# Editing a minibinder against the ribonuclease P protein

The target is the ribonuclease P protein component from Streptomyces bikiniensis.

Target sequence: MLPTENRLRRREDFATAVRRGRRAGRPLLVVHLRSGATDPHAPGESAPPTRAGFVVSKAVGGAVVRNQVKRRLRHLVCDRLSALPPGSLVVVRALPGAGDADHAQLARDLDAALQRLLGGGTR

Starting binder: PSDEELLQELKDILEKSAESGNPLTPEQVVELLFEYISQLSPEYQEEIKELFQKYAGVDVEFIN

Here is the predicted structure of the unmutated complex.
């Protein structure tokens, strides 16, 4: 019996960067991107829409600050969903500095993270 | 599974983590979001946000 088989069965849970998708960390946020691998069999069926979520922990600030960050990230991510590959799943995680950032700073970090993930993929 | 079954699965996972004293890591929160963000209809998003806040202590939001 090889312990390696148990480790391989756990690769999906713990080998995050290769199988689950990719991430890009910036000073104000981390973007997690997972490409949807869909295999439509029916003619005329299209890829599912890109979906997004975001996470704001208490490290970002108090309730008022966290609500500001959520509102800003919602707007920024909504504006960029159409630029993502169809069927993508995206989660944006706010880091503590996001609570003190303005809209332009968050936008620059989001764009830099997305460019890294989309431009750094398979070419 | 149905949306209600998926929601119950998520609730069971979050409750078990909170009761066991093994809080979810940021990676585990992201994994749960990936799993459920594509499967649940938008009408359940508020319940999901409440579950994450109650049992994991994080604010979660959905788009679409």
């Amino acid at each position: 019996m090889l312990p390696t088989e148990n480790r391989l069965r756990r690769r999906e849970d713990f080998a995050t960067a290769v199988r689950r998708g990719r991430r890009a960390g910036r000073p104000l946020l981390v973007v997690h991107l997972r490409s949807g691998a869909t295999d439509p069999h029916a003619p005329g069926e299209s890829a599912p829409p890109t979906r997004a979520g975001f996470v704001v922990s208490k490290a970002v600030g108090g309730a008022v600050v966290r609500n500001q960050v959520k509102r800003r990230l919602r707007h920024l991510v909504c504006d960029r969903l159409s630029a993502l590959p169809p069927g993508s799943l995206v989660v944006v995680r706010a880091l503590p500095g996001a609570g003190d950032a303005d809209h332009a700073q968050l936008a620059r970090d989001l764009d830099a993270a997305l460019q890294r993930l989309l431009g750094g993929g398979t070419r | 599974p149905s949306d209600e079954e998926l929601l119950q699965e998520l609730k069971d996972i979050l409750e078990k983590s909170a009761e066991s004293g093994n809080p979810l890591t940021p990676e585990q929160v992201v994994e749960l979001l990936f799993e459920y963000i594509s499967q649940l209809s938008p009408e359940y998003q508020e319940e999901i946000k409440e579950l994450f806040q109650k049992y994991a202590g994080v604010d979660v939001e959905f788009i679409n």

All structures and outcomes here are computed predictions, and none has been confirmed by experiment.

## Mutant 1

Binder helix residue S38 touches target L89, strand residue E61 forms salt bridges with target K70 and R74, and loop residue I63 nestles among target A52, F54, R74, V77 and C78. What do S38->E, E61->D and I63->L do?

Prediction: Together they are helpful, and this mutant becomes the incumbent, the design that further edits build on. D61 loses the salt bridges but keeps its backbone pairing with target F54. L63 additionally reaches target L81, so fuller packing may contribute, though no edit is tested alone.

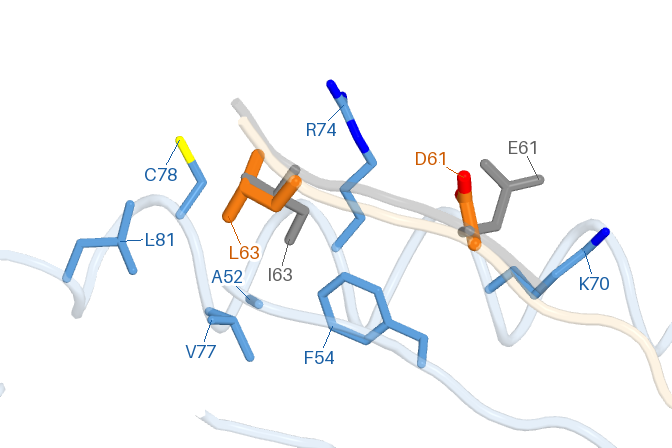
I63->L and E61->D near target F54, R74 and L81, with old side chains gray, new ones orange and target residues blue. Only one of the repeated predictions is pictured each time, with dashes for its possible hydrogen bonds; the discussion ignores those that don't recur across predictions.

## Mutant 2

In the binder's strand, D59 pairs backbones with target V56 and forms salt bridges with R66 and K70. How does D59->E fare?

Prediction: It is harmful, so D59 stays. The pairing and bridges survive, but packing against target V56 and K70 goes, suggesting that the shorter acid fits better.

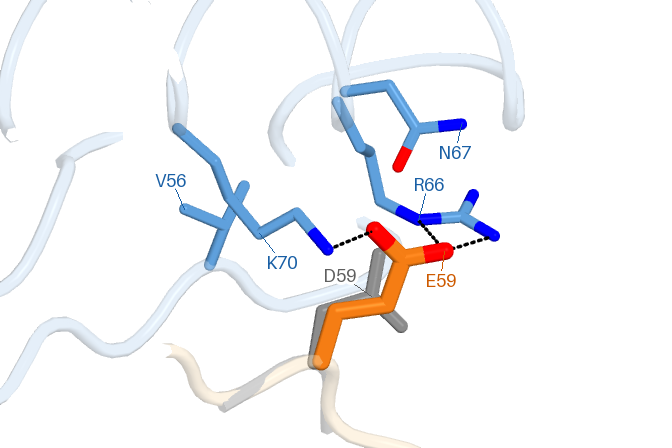
D59->E beside target V56, R66 and K70.

## Mutant 3

On the binder's second helix, Q28 has no lasting partner and E31 grazes target T16. What follows from Q28->Y and E31->V?

Prediction: The pair is very harmful and is dropped. The binder cannot be placed reliably on the target, so contacts offer no explanation.

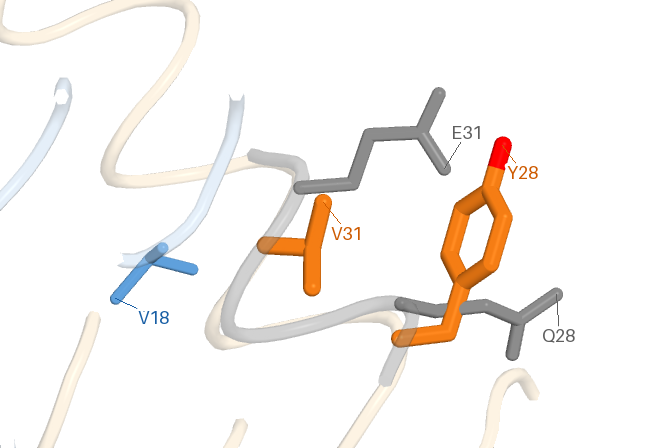
E31->V and Q28->Y near target V18, with the old binder laid onto the new pose.

## Mutant 4

Binder helix residues E9 and L33 touch nothing steadily and target V91, respectively, while strand residue F62 has a backbone hydrogen bond to target R74. What about E9->D, L33->I and F62->W?

Prediction: The set is harmful, leaving the incumbent in place. D9 pairs with target R7 and I33 still meets V91, but W62 loses the hydrogen bond. The bulky tryptophan may unsettle the strand.

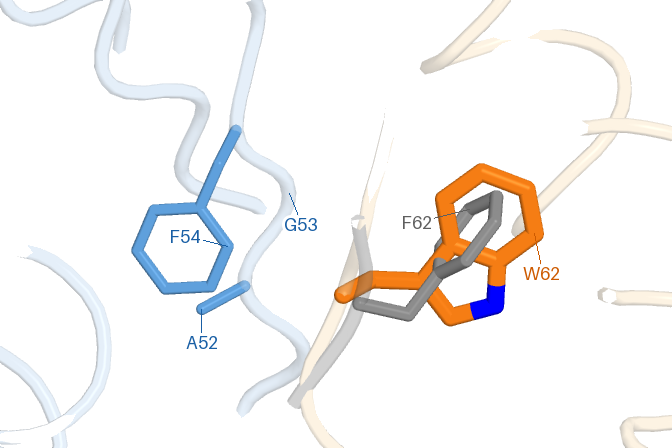
F62->W beside target A52, G53 and F54.

## Mutant 5

Binder E31 only brushes the target, whereas L63 fills the pocket between target A52 and L81. What happens with E31->M and L63->V?

Prediction: The effect is harmful, and neither is kept. M31 gains target F14 and V18, but V63 stops packing against A52, V77, C78 and L81. Valine is probably too short.

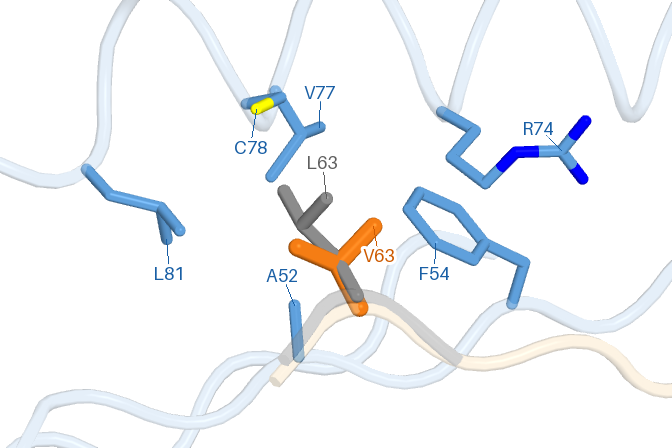
L63->V among target F54, R74, C78 and L81.

## Mutant 6

On the binder's second helix, F34 lies against the target's sheet at H32, R34 and L89 through V91, while E35 lacks a stable contact. What do F34->M and E35->Y bring?

Prediction: They are very helpful and both enter the incumbent. M34 covers much the same surface, while Y35 hydrogen-bonds to target R10 and rests against R10, F14 and A17. This new aromatic patch plausibly matters, though flexible methionine may share the credit.

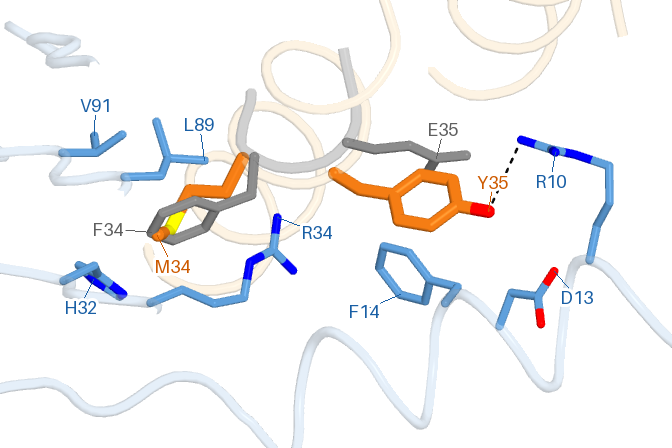
F34->M and E35->Y with target R10, F14, H32 and L89.

## Mutant 7

Neither V29 nor Q45, on the binder's second and third helices, steadily touches the target in the incumbent. How do V29->L and Q45->Y perform?

Prediction: They are neutral and are not adopted. L29 finds no partner and Y45 only skims target R51, which may be why little changes.

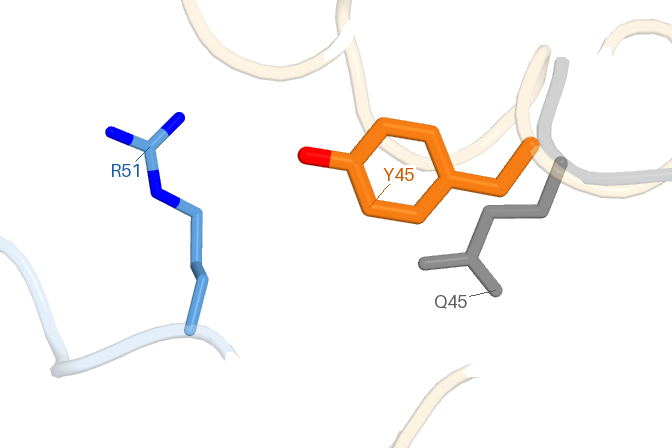
Q45->Y near target R51.

## Mutant 8

Binder E38, late in the second helix, forms a salt bridge with target R34. What does E38->Q do?

Prediction: It is harmless but brings no gain, so E38 remains. Q38 hydrogen-bonds to target R34 and lies against R34 and L89, apparently compensating for the lost charge.

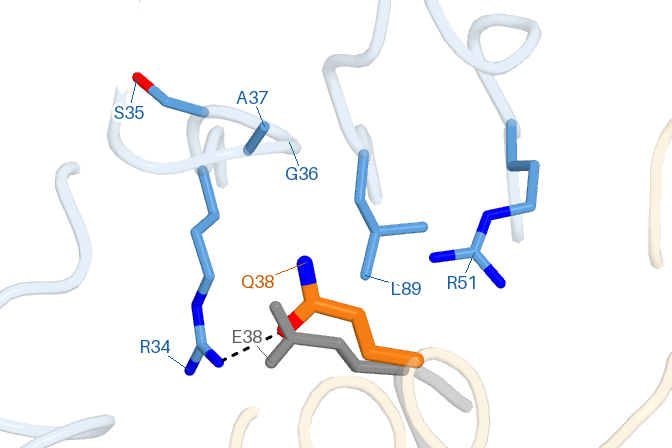
E38->Q beside target R34 and L89.

## Mutant 9

Binder E31 now rests against target V18. What comes of E31->M alone?

Prediction: The edit is harmless, and the incumbent stands. M31 spreads over target F14, A15 and V18 without benefit, hinting that L63->V is the liability in mutant 5.

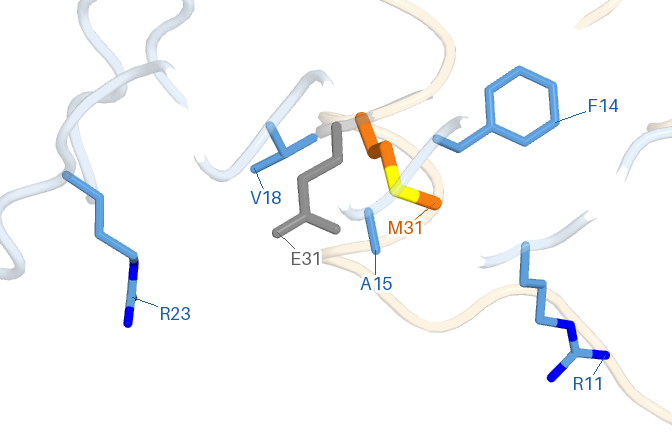
E31->M against target F14, A15 and V18.

## Mutant 10

L40, in the loop after the binder's second helix, lightly touches target R51. How does L40->E turn out?

Prediction: It is harmful and is discarded. E40 gains a backbone hydrogen bond to target R51, but the binder loses contacts elsewhere with target H32, L33 and V55, perhaps reflecting a shifted fit.

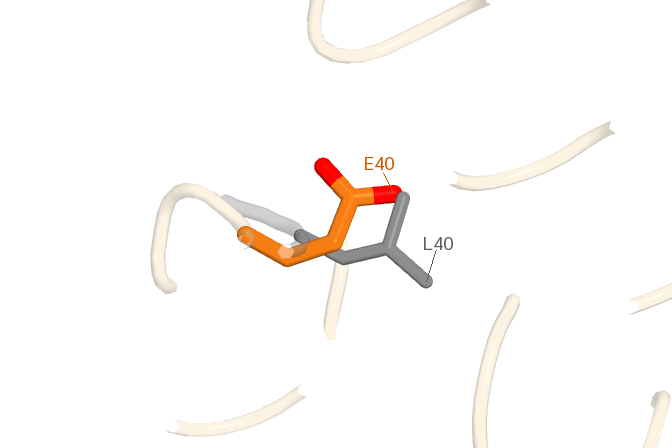
L40->E, with no target residue near enough to draw.

## Mutant 11

On the binder's second helix, L32 grazes target F14 and Y36 has no regular partner. What results from L32->I and Y36->F?

Prediction: The outcome is neutral, so the incumbent holds. Both new side chains meet target F14, but binder E27 loses its links to target H32 and R93, possibly cancelling any gain.

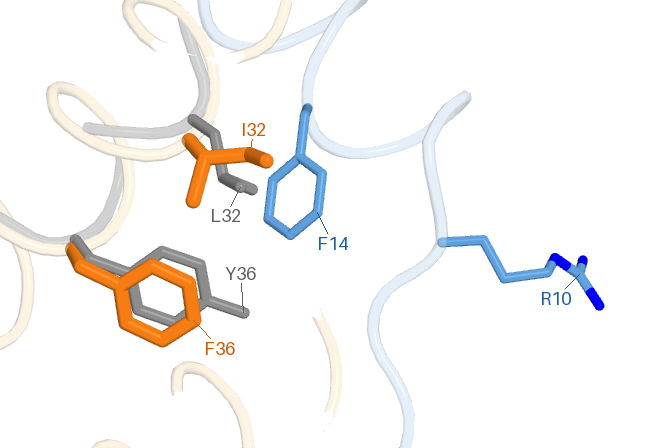
L32->I and Y36->F near target R10 and F14.

## Mutant 12

Binder L6, on the first helix, skims target R10; E27, on the second, bonds with target R23, R93 and H32; and L63 occupies its pocket. What about L6->E, E27->W and L63->Q?

Prediction: This combination is very harmful and is rejected. E6 pairs with target R10, but W27 gives up the salt bridges and Q63 packs against only target F54 and R74. Both the lost charge and a polar amide in a greasy pocket are plausible causes.

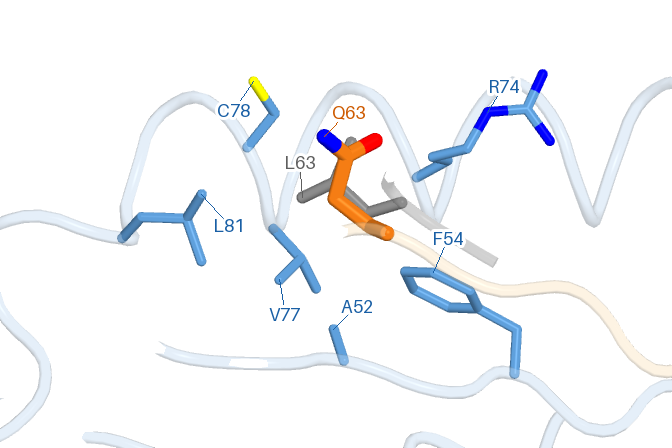
L63->Q among target F54, R74, C78 and L81.

## Mutant 13

Binder helix residue I37 touches target L89 and has a backbone hydrogen bond to R51, while its neighbour E38 pairs with target R34. What do I37->E and E38->W change?

Prediction: They are harmful and are not retained. E37 adds a salt bridge to target R51, while W38 trades its bridge for packing around target R34 and L89. Position 37 may prefer a nonpolar side chain, or tryptophan may be too bulky at 38.

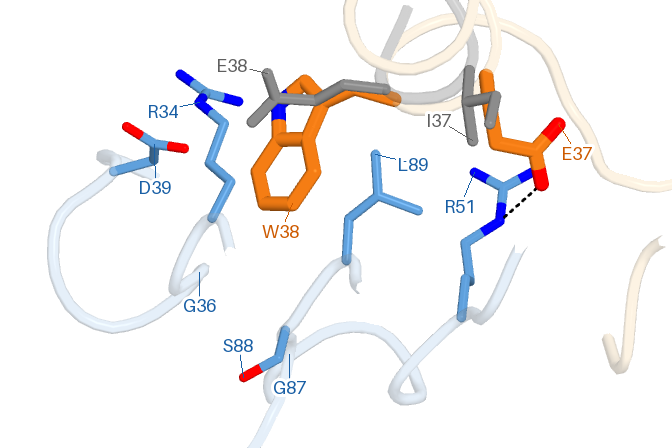
E38->W and I37->E near target R34, R51 and L89.

## Mutant 14

Binder E27 bridges target R23 and R93, and loop residue V58 touches target V55 and S57. How do E27->Y and V58->Y fare?

Prediction: The tyrosines are jointly harmful, and the incumbent continues. Y58 keeps the same partners, but Y27 merely leans on target R23. Losing the acid between two arginines is a likely cost.

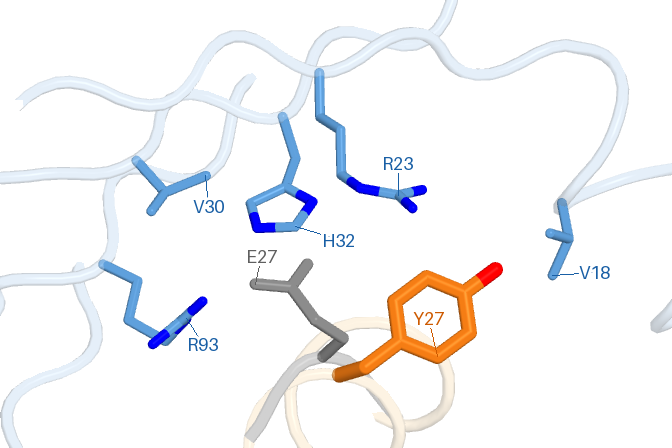
E27->Y beside target R23, H32 and R93.

## Mutant 15

Binder L63 contacts target A52, F54, R74, C78 and L81. What does L63->V do by itself?

Prediction: It is very harmful, so leucine stays. V63 keeps the backbone bond to target A52 but falls short of L81, and some distant contacts also lapse. Reach into this pocket appears important.

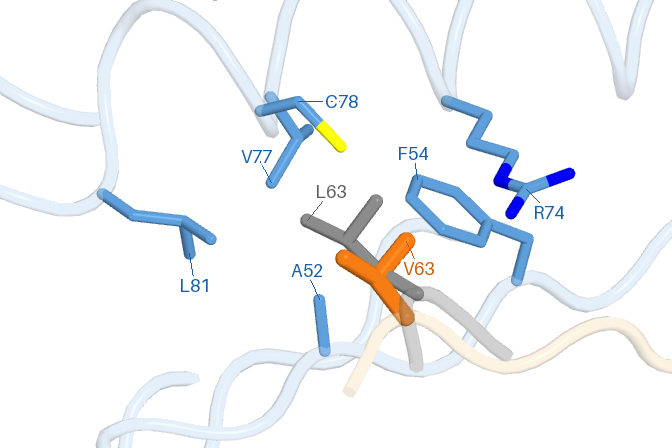
L63->V with target A52, F54 and L81.

## Mutant 16

The side chain of binder I37 rests on L89 in the target's sheet. What is the effect of I37->M?

Prediction: Slightly helpful, this edit joins the incumbent. M37 keeps the contacts with target R51 and L89 and adds A52, probably because its unbranched chain extends farther.

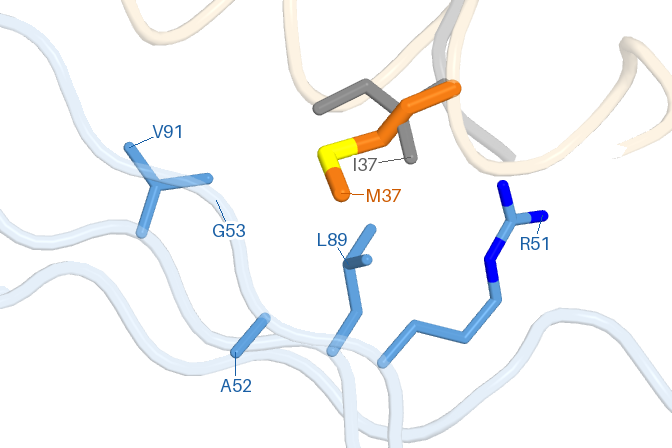
I37->M beside target R51, A52 and L89.

## Mutant 17

In the binder's strand, D59 forms salt bridges with target R66 and K70, and D61 with target R74. What follows from D59->W and D61->L?

Prediction: The result is very harmful, and both aspartates stay. Backbone pairing persists and the new side chains lie against the target, but the salt bridges vanish. Packing seems a poor substitute for charge on this basic surface.

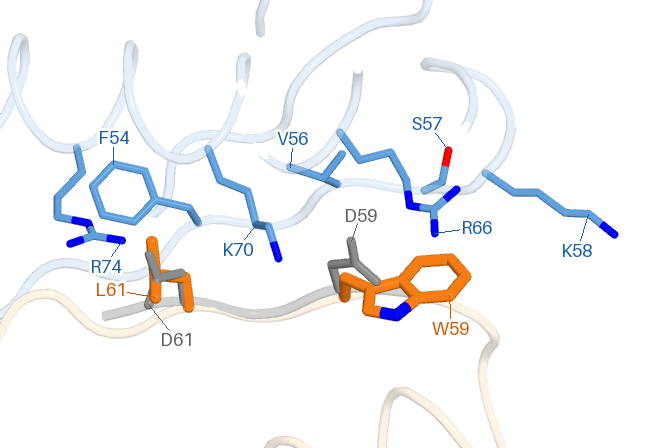
D59->W and D61->L near target R66, K70 and R74.

## Mutant 18

Binder helix residues E31 and Q39 touch target V18 and, faintly, R10, respectively, while terminal N64 has no settled contact. What happens with E31->M, Q39->R and N64->Q?

Prediction: They are harmless but do not displace the incumbent. M31 meets target H32, while R39 and Q64 find no steady partners, suggesting that these positions are peripheral.

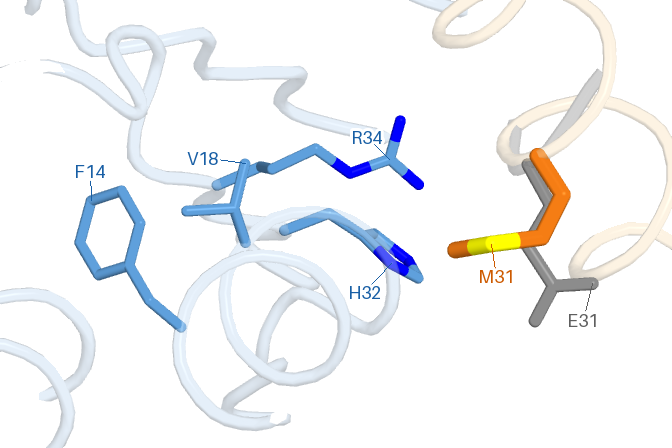
E31->M near target V18 and H32.

## Mutant 19

Binder M37 lies against target A52 and L89, and L63 sits in the pocket by target F54. How do M37->W and L63->K perform?

Prediction: They are harmful together, and neither is carried forward. W37 covers more of the target's sheet, but K63 loses target F54. Lysine's charge may suit this largely nonpolar pocket poorly, though the tryptophan could also contribute.

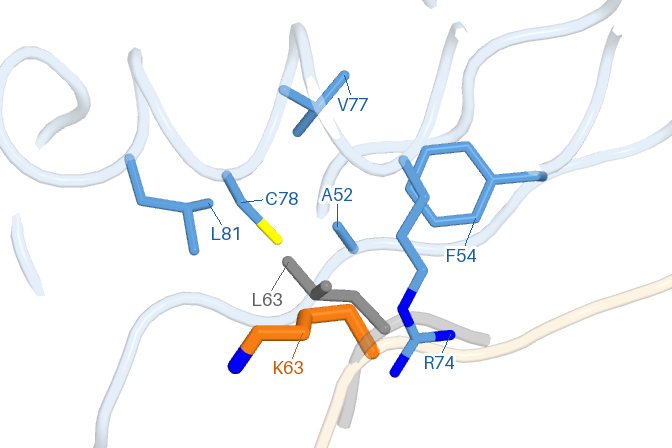
L63->K among target F54, R74 and L81.

## What does this target want from a binder?

The best design is mutant 16, which carries F34->M, E35->Y, I37->M, S38->E, E61->D and I63->L. It is predicted to be far better than the start, with a confidently modelled interface.

Final binder: PSDEELLQELKDILEKSAESGNPLTPEQVVELLMYYMEQLSPEYQEEIKELFQKYAGVDVDFLN

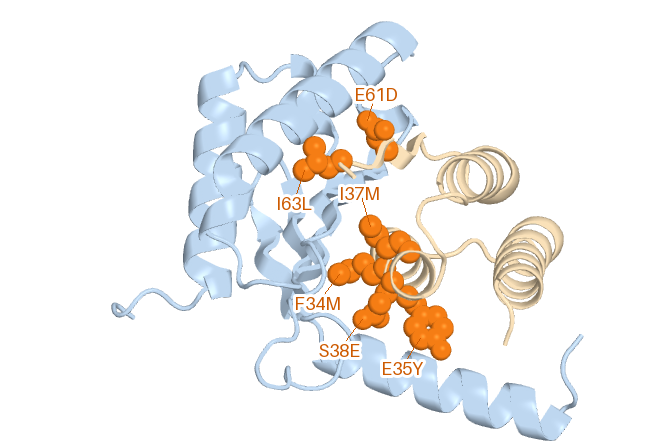
The final complex, with the target pale blue, the binder pale orange and side chains that differ from the start as orange spheres.

The predictions favor a binder whose strand and following loop pair backbones with target V56, F54 and A52. Short acids at binder positions 59 and 61 face target R66, K70 and R74, and leucine at 63 reaches target L81.

Along the binder's second helix, they favor nonpolar V30, L33, M34 and M37 against the target's sheet, Y35 against target R10, F14 and A17, and an acid at 27 between target R23 and R93. Binder position 31 tolerates methionine, and 38 tolerates glutamine.

The clearest edits to avoid are L63->V, D59->E and L40->E, each predicted to be harmful alone. Combined edits also argue against polar residues at 63, against replacing the acids at 27, 59 and 61 with aromatic or greasy side chains, and against pairing Q28->Y with E31->V. Extra contact alone does not ensure a predicted gain.